A nanobody against an Actinomycetes thioesterase

A glutamate on one helix of this Actinomycetes thioesterase lies against the nanobody's CDR2 loop, offering both a charged tip and a stretch of carbon chain. Nonpolar residues lie earlier along that helix, and a neighboring helix and loop face CDR1 and CDR3. All structures and binding outcomes here are computed, and none is measured.

Target sequence: MLPVRRRVEHSDTDAYGVVHFARYPAMQETALLDNLERLGVGLAVLAEEGLGLIVVEARTRYHAPARYPDELTLEPVVGHLGIARARIDTLIRRTTDGAELASGSLVVALTDRLTGAPRTLSPALHTVLEENRSDVRP

Starting nanobody: QVQLQESGGGLVQAGGSLRLSCKASGIVGRIRITTWYRQAPGKERELVALITRKGGTFTVDSVKGRFTISRDNVQNTVYLEMNNLKPEDTAVYYCNAITSGEAREYWGQGTQVTVSS

Folding the sequences together gives this model.
Amino acid sequence: MLPVRRRVEHSDTDAYGVVHFARYPAMQETALLDNLERLGVGLAVLAEEGLGLIVVEARTRYHAPARYPDELTLEPVVGHLGIARARIDTLIRRTTDGAELASGSLVVALTDRLTGAPRTLSPALHTVLEENRSDVRP
Amino acid sequence: QVQLQESGGGLVQAGGSLRLSCKASGIVGRIRITTWYRQAPGKERELVALITRKGGTFTVDSVKGRFTISRDNVQNTVYLEMNNLKPEDTAVYYCNAITSGEAREYWGQGTQVTVSS
Repeated sequence: MLPVRRRVEHSDTDAYGVVHFARYPAMQETALLDNLERLGVGLAVLAEEGLGLIVVEARTRYHAPARYPDELTLEPVVGHLGIARARIDTLIRRTTDGAELASGSLVVALTDRLTGAPRTLSPALHTVLEENRSDVRP
Repeated sequence: QVQLQESGGGLVQAGGSLRLSCKASGIVGRIRITTWYRQAPGKERELVALITRKGGTFTVDSVKGRFTISRDNVQNTVYLEMNNLKPEDTAVYYCNAITSGEAREYWGQGTQVTVSS
């Protein structure tokens, strides 16, 4: 997977001038979806196969504040890959000094778009995620 | 904006071999995944094998060890080498390409494979 750049916007910040804690899961999702699109397994392709992607778990740890107008580097990796679920781990750094600002994970799964029933990872998605693992299992 | 042309189908006896070709033309550099599907009469189309841009492959269990997918990047051609063919492999075989961006899925016209006992 490739790093994703995201500029902190003033609208991301709270009354204390720091990025609100609830913004980080969306940043993790952005990094994931941008990579899936680049790899040919994005939401539109999944939808053509009758599949939806859902987040079944999200975790975030906060290490240091991010502020407007920091530029962030979102660094997703495949942390775990199973038959039905994948965990994507994302490190969020300030681009200018490399400071680790947040880290987290998303656990994703596929569903049938019409029924909502759970589905295993499609062969295409699983193969793409497997060949883009850069991890030694944590 | 991608065109796919299948070839290499035909009639073979059980235990025989065929190599299917899927030649891609147009904006081939945007192809991320190429997939072989097959459809037997009266049945749903099913995935057989796929290859990614990075060379990752998947093959369904029913043909694993008998069918091999590969790619020639110079000729922009994806191959399905089919060995030890069985009558149940009889189907129309379709090549499919998934690209990044809009107009994301492209199909070939299909090639008939008939395996006689």

Numbering is sequential along each chain, without an antibody scheme. Every replacement is made in the binder's running best, initially the starting nanobody.

Trial 1. The replacements are R32->Q and I33->L in CDR1, with T57->I and F58->H in CDR2. R32 hydrogen-bonds to the target's R38 backbone and rests on L39 and G40. I33 grazes the target's L39, G40, V41, A124 and V128, T57 brushes T127, and F58 lies against P123. The variant greatly underperforms in silico and is dropped. It has no reliable pose, and no single replacement can be blamed.

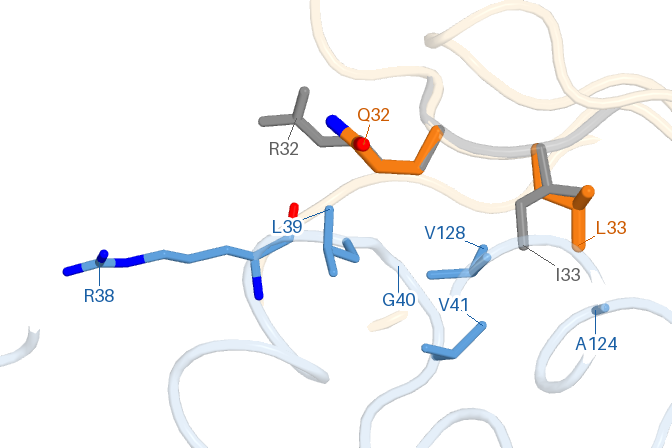
I33->L and R32->Q overlaid on the earlier pose near target R38, L39, G40 and V128, with old side chains gray, new ones orange and target residues blue. These views use one predicted model apiece and draw its polar contacts as dashes; only those that persist from model to model count as bonds in the text.

Trial 2. K54->S shortens a CDR2 lysine that lies along the target's E131 and hydrogen-bonds to its backbone. The predicted loss is large, and K54 stays. The model cannot place this variant with confidence; serine probably lacks the reach and positive charge that suit this acidic stretch.

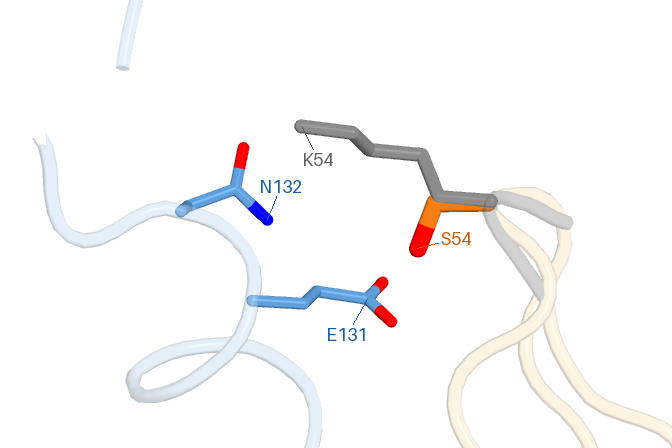
K54->S overlaid on the earlier pose, beside target E131 and N132.

Trial 3. In CDR3, R104->W replaces an arginine that forms a salt bridge with the target's E37 and leans on A44 and V45. The variant comes out far behind in the prediction and is discarded. No dependable pose emerges, perhaps because tryptophan gives up the charge pairing and is too bulky here.

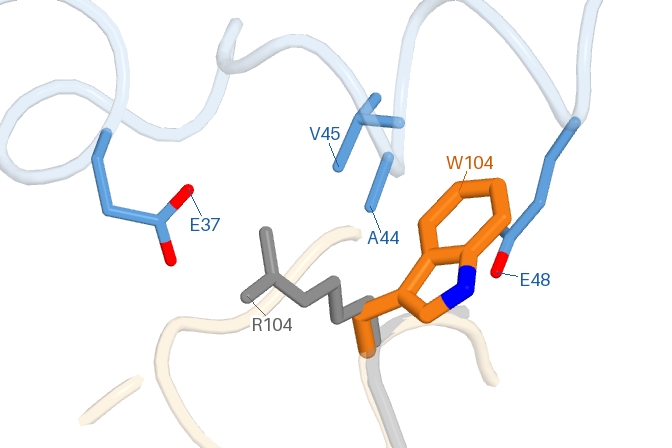
R104->W overlaid on the earlier pose, near target E37, A44, V45 and E48.

Trial 4. G101->T adds a side chain to a CDR3 glycine that only skims the target's E37. This is expected to be a much weaker binder, so glycine remains. The pose is uncertain, and so slight a contact explains little, though the loop may need a backbone shape that branched threonine resists.

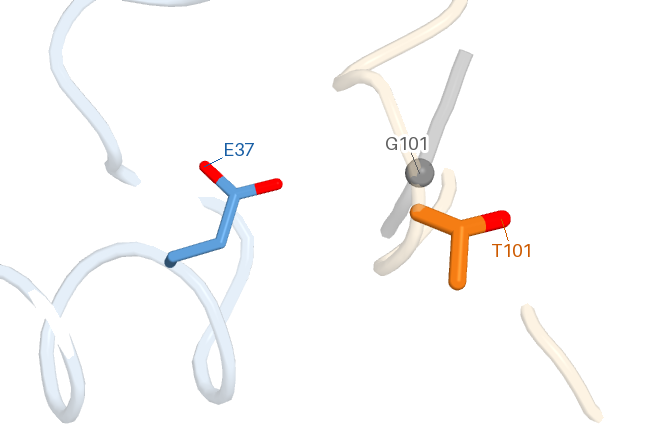
G101->T overlaid on the earlier pose, beside target E37.

Trial 5. G56->S changes a CDR2 glycine whose backbone hydrogen-bonds to the target's E131. The variant outperforms the running best in silico and takes its place. S56 both hydrogen-bonds to E131 and nestles against it, while binder I33 settles onto the target's V128. A small hydroxyl group likely suits the carboxylate without crowding it.

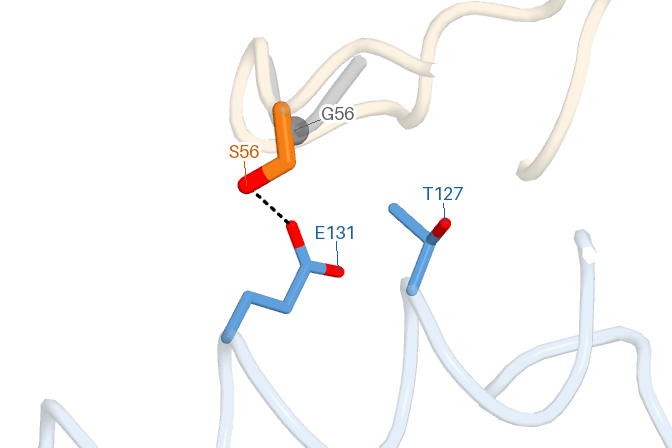
G56->S with target T127 and E131.

Trial 6. E105->L replaces a CDR3 glutamate that sits near another negative charge, the target's E48. The change is predicted to stabilize the complex and is carried forward. L105 now rests against E48, plausibly exchanging repulsion for contact with that residue's carbon chain. Elsewhere, binder I33 loses its packing on V128, and binder R32 comes close to the target's similarly charged R38.

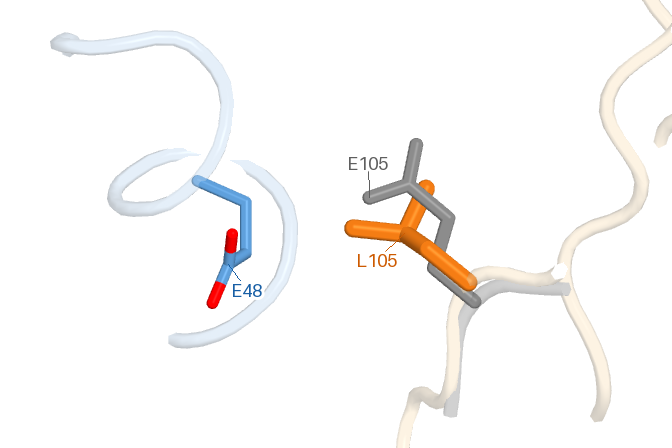
E105->L beside target E48.

Trial 7. I33->T makes a CDR1 residue smaller and more polar where it lightly meets the target's L39, G40, V41, A124 and V128. The result is a large predicted loss, and I33 is retained. The variant has no trustworthy pose. Those faint contacts hardly account for this, but isoleucine may shield the nonpolar patch or support its own loop.

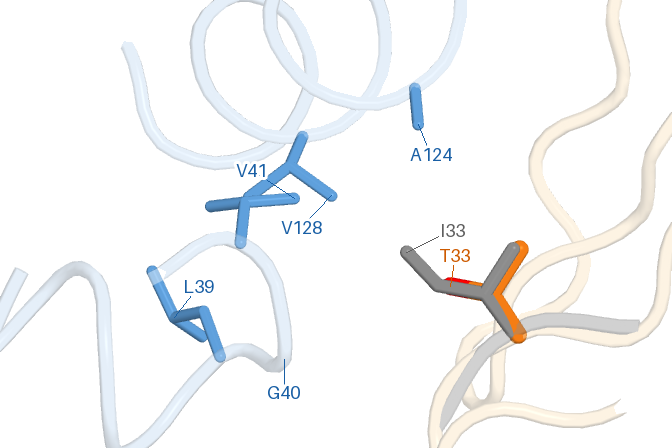
I33->T overlaid on the earlier pose, near target L39, G40, V41, A124 and V128.

Trial 8. T99->L alters a CDR3 position with no persistent target contact. The prediction is essentially unchanged, and the running best stands. Leucine finds no lasting partner either, which probably explains the indifference.

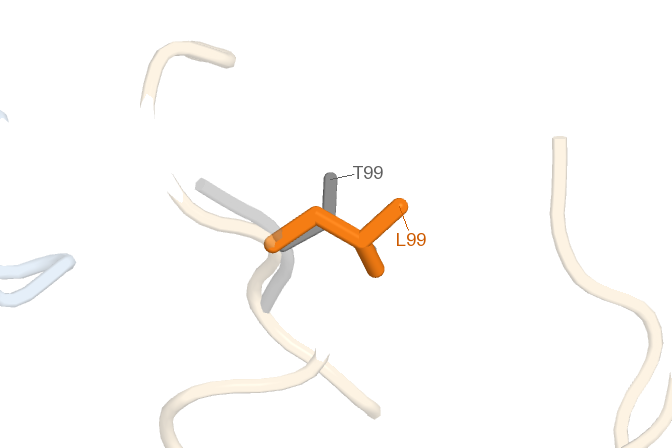
T99->L, with no target residue close enough to draw.

Trial 9. L50->M, S56->G and F58->L in CDR2 accompany I98->M in CDR3. On the target, L50 covers P123, A124 and T127, S56 bonds to E131, F58 meets P123, and I98 rests on G40 and V45. The set is predicted to destabilize the complex severely and is rejected. No convincing pose remains. Undoing S56 may contribute, as may reshaping the nonpolar contacts, but their effects cannot be separated.

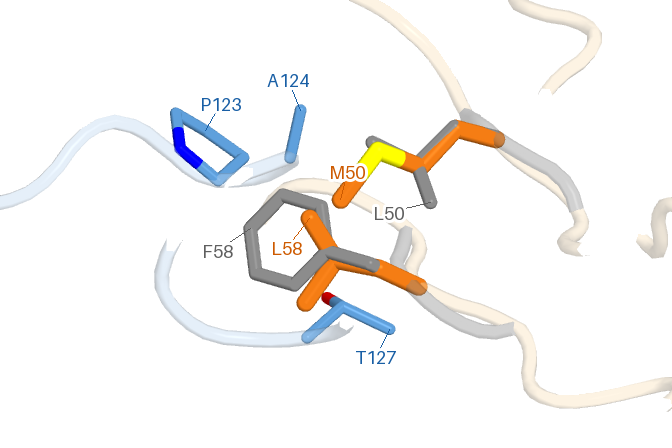
L50->M and F58->L overlaid on the earlier pose, facing target P123, A124 and T127.

Trial 10. F58->Y adds a hydroxyl to the CDR2 ring lying on the target's P123. The variant comes out about level in the prediction and is not adopted. Tyrosine keeps the same contact, suggesting that the shared aromatic ring does the work against proline.

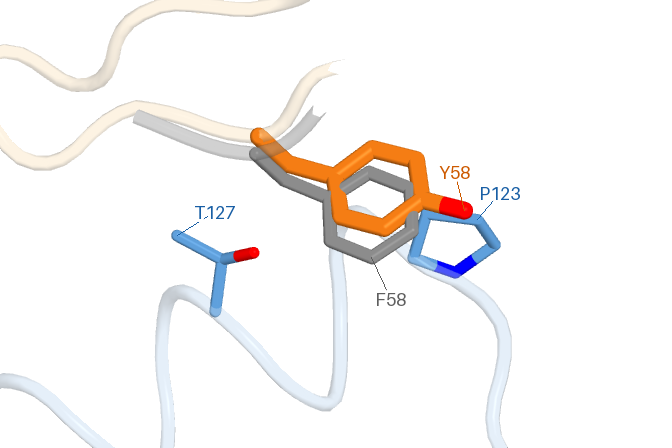
F58->Y with target P123 and T127.

Trial 11. R32->K and I33->Y in CDR1 are combined with I98->M and G101->F in CDR3. R32 lies on the target's L39 and G40 near R38, I33 grazes the patch around V128, I98 contacts G40 and V45, and G101 skims E37. The combination underperforms by a wide margin in silico and is set aside. Its placement is unresolved. Aromatic rings at positions already sensitive to threonine are plausible causes, though neither is tested alone.

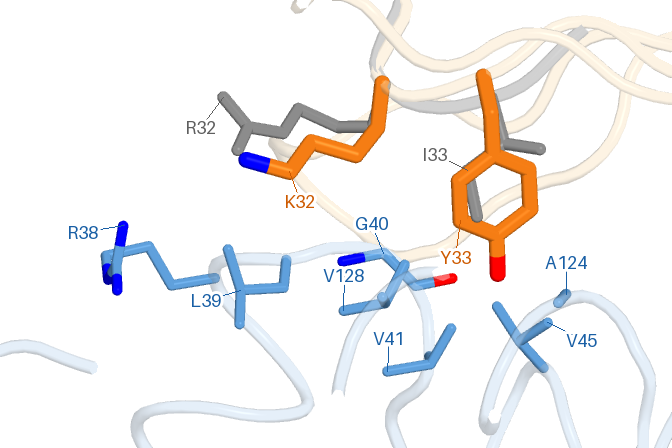
I33->Y and R32->K overlaid on the earlier pose, near target R38, L39, G40 and V128.

Trial 12. L50->I, T57->A and F58->Y in CDR2 come with A103->G in CDR3. L50 spans the target's P123, A124 and T127, and F58 meets P123, while T57 brushes T127 and A103 brushes A44 and V45. A far weaker binder is expected, so the running best holds. The model finds no secure pose. Since F58->Y is neutral alone, suspicion falls on the other replacements or their combination.

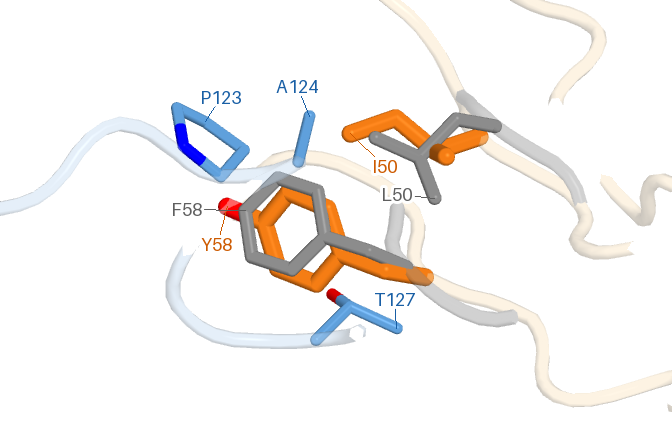
L50->I and F58->Y overlaid on the earlier pose, facing target P123, A124 and T127.

Trial 13. A103->G alone removes the CDR3 methyl group near the target's A44 and V45. There is no appreciable predicted gain or loss, and alanine stays. Glycine still grazes V45, and binder R32 is no longer close to the target's R38. The methyl seems dispensable, which points toward L50->I, T57->A or a combined effect in trial 12.

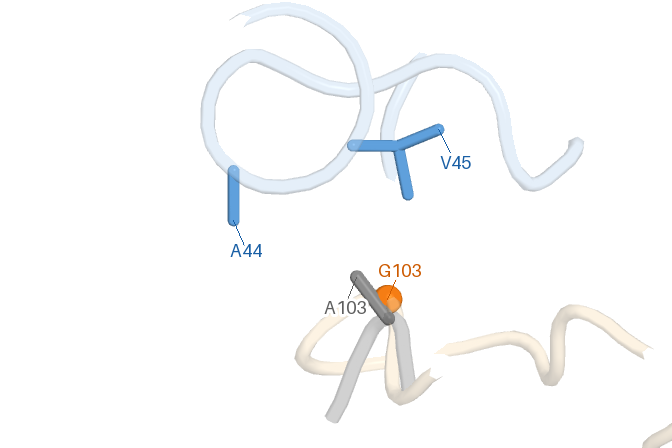
A103->G near target A44 and V45.

Trial 14. The replacements are R32->Q in CDR1, F58->Y in CDR2, and I98->S and T99->L in CDR3. R32 lies on the target's L39 and G40 near R38, F58 meets P123, I98 contacts G40 and V45, and T99 has no regular partner. The variant comes out ahead in the prediction and becomes the running best. Q32 and Y58 preserve their predecessors' packing, with Q32 shedding the like charge near R38. S98 touches G40 and hydrogen-bonds to its backbone, while L99 grazes E37 and G40. Binder S100 gains a hydrogen bond to the R38 backbone, G101 forms a backbone-to-backbone bond with E37, and I33 returns to V128. Charge relief and a closer CDR3 fit are likely reasons. F58->Y and T99->L are each neutral alone, making Q32 and S98 the likelier contributors, but neither is isolated.

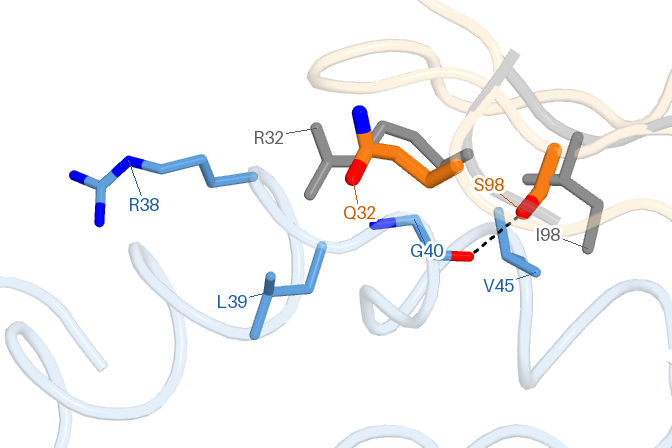
R32->Q and I98->S with target R38, L39, G40 and V45.

Trial 15. I33->P in CDR1 joins K54->Q, S56->R and Y58->P in CDR2. I33 rests on the target's V128, S56 bonds to E131, and Y58 covers P123. K54 by now lies along E131, hydrogen-bonds to N132 and forms a salt bridge with D135. The predicted loss is large, and none is kept. No credible pose is found. Proline may distort either loop, glutamine cannot form the salt bridge, and arginine may crowd E131, but the cause is unresolved.

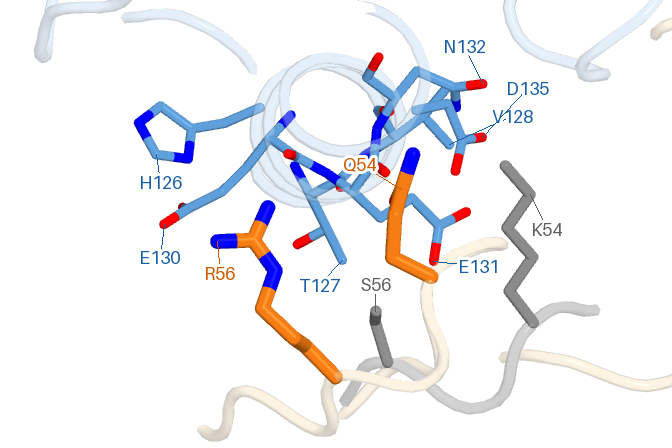
K54->Q and S56->R overlaid on the earlier pose, near target E131, N132 and D135.

The best design overall is that of trial 14, carrying R32->Q, G56->S, F58->Y, I98->S, T99->L and E105->L. It far outperforms the start in silico, with a confidently modelled interface.

Final nanobody: QVQLQESGGGLVQAGGSLRLSCKASGIVGRIQITTWYRQAPGKERELVALITRKGSTYTVDSVKGRFTISRDNVQNTVYLEMNNLKPEDTAVYYCNASLSGEARLYWGQGTQVTVSS

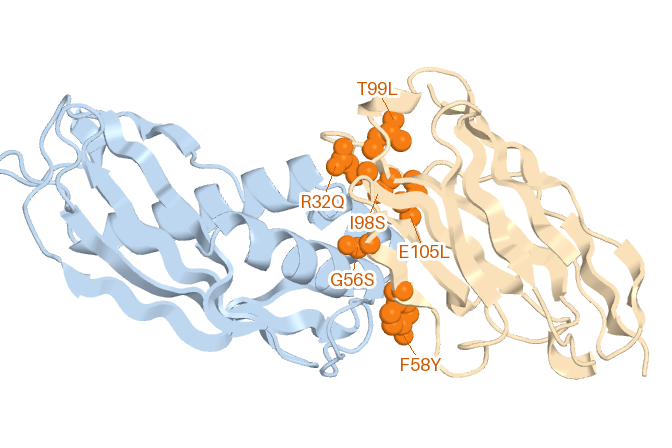
The final complex, with the target pale blue, the binder pale orange and side chains that differ from the start as orange spheres.

Around the target's E131, the predictions favor small hydroxyl side chains at binder positions 52 and 56, with a long, positive K54 reaching N132 and D135. The target's P123, A124, T127 and V128 suit nonpolar cover from I33, framework L47, L50 and an aromatic ring at 58, either phenylalanine or tyrosine. Along the target's E37 to G40, the favored design uses neutral Q32 for packing, and small S98, S100 and G101 for hydrogen bonds to the target backbone. Leucine at binder position 105 suits the target's V45 and E48.

The predictions argue against a negative charge facing E48 and, less directly, a positive one beside R38. They also disfavor serine at binder position 54, threonine at 33 or 101, and tryptophan at 104, although R104's original salt bridge is not among the final contacts. Binder positions 99 and 103 appear more forgiving.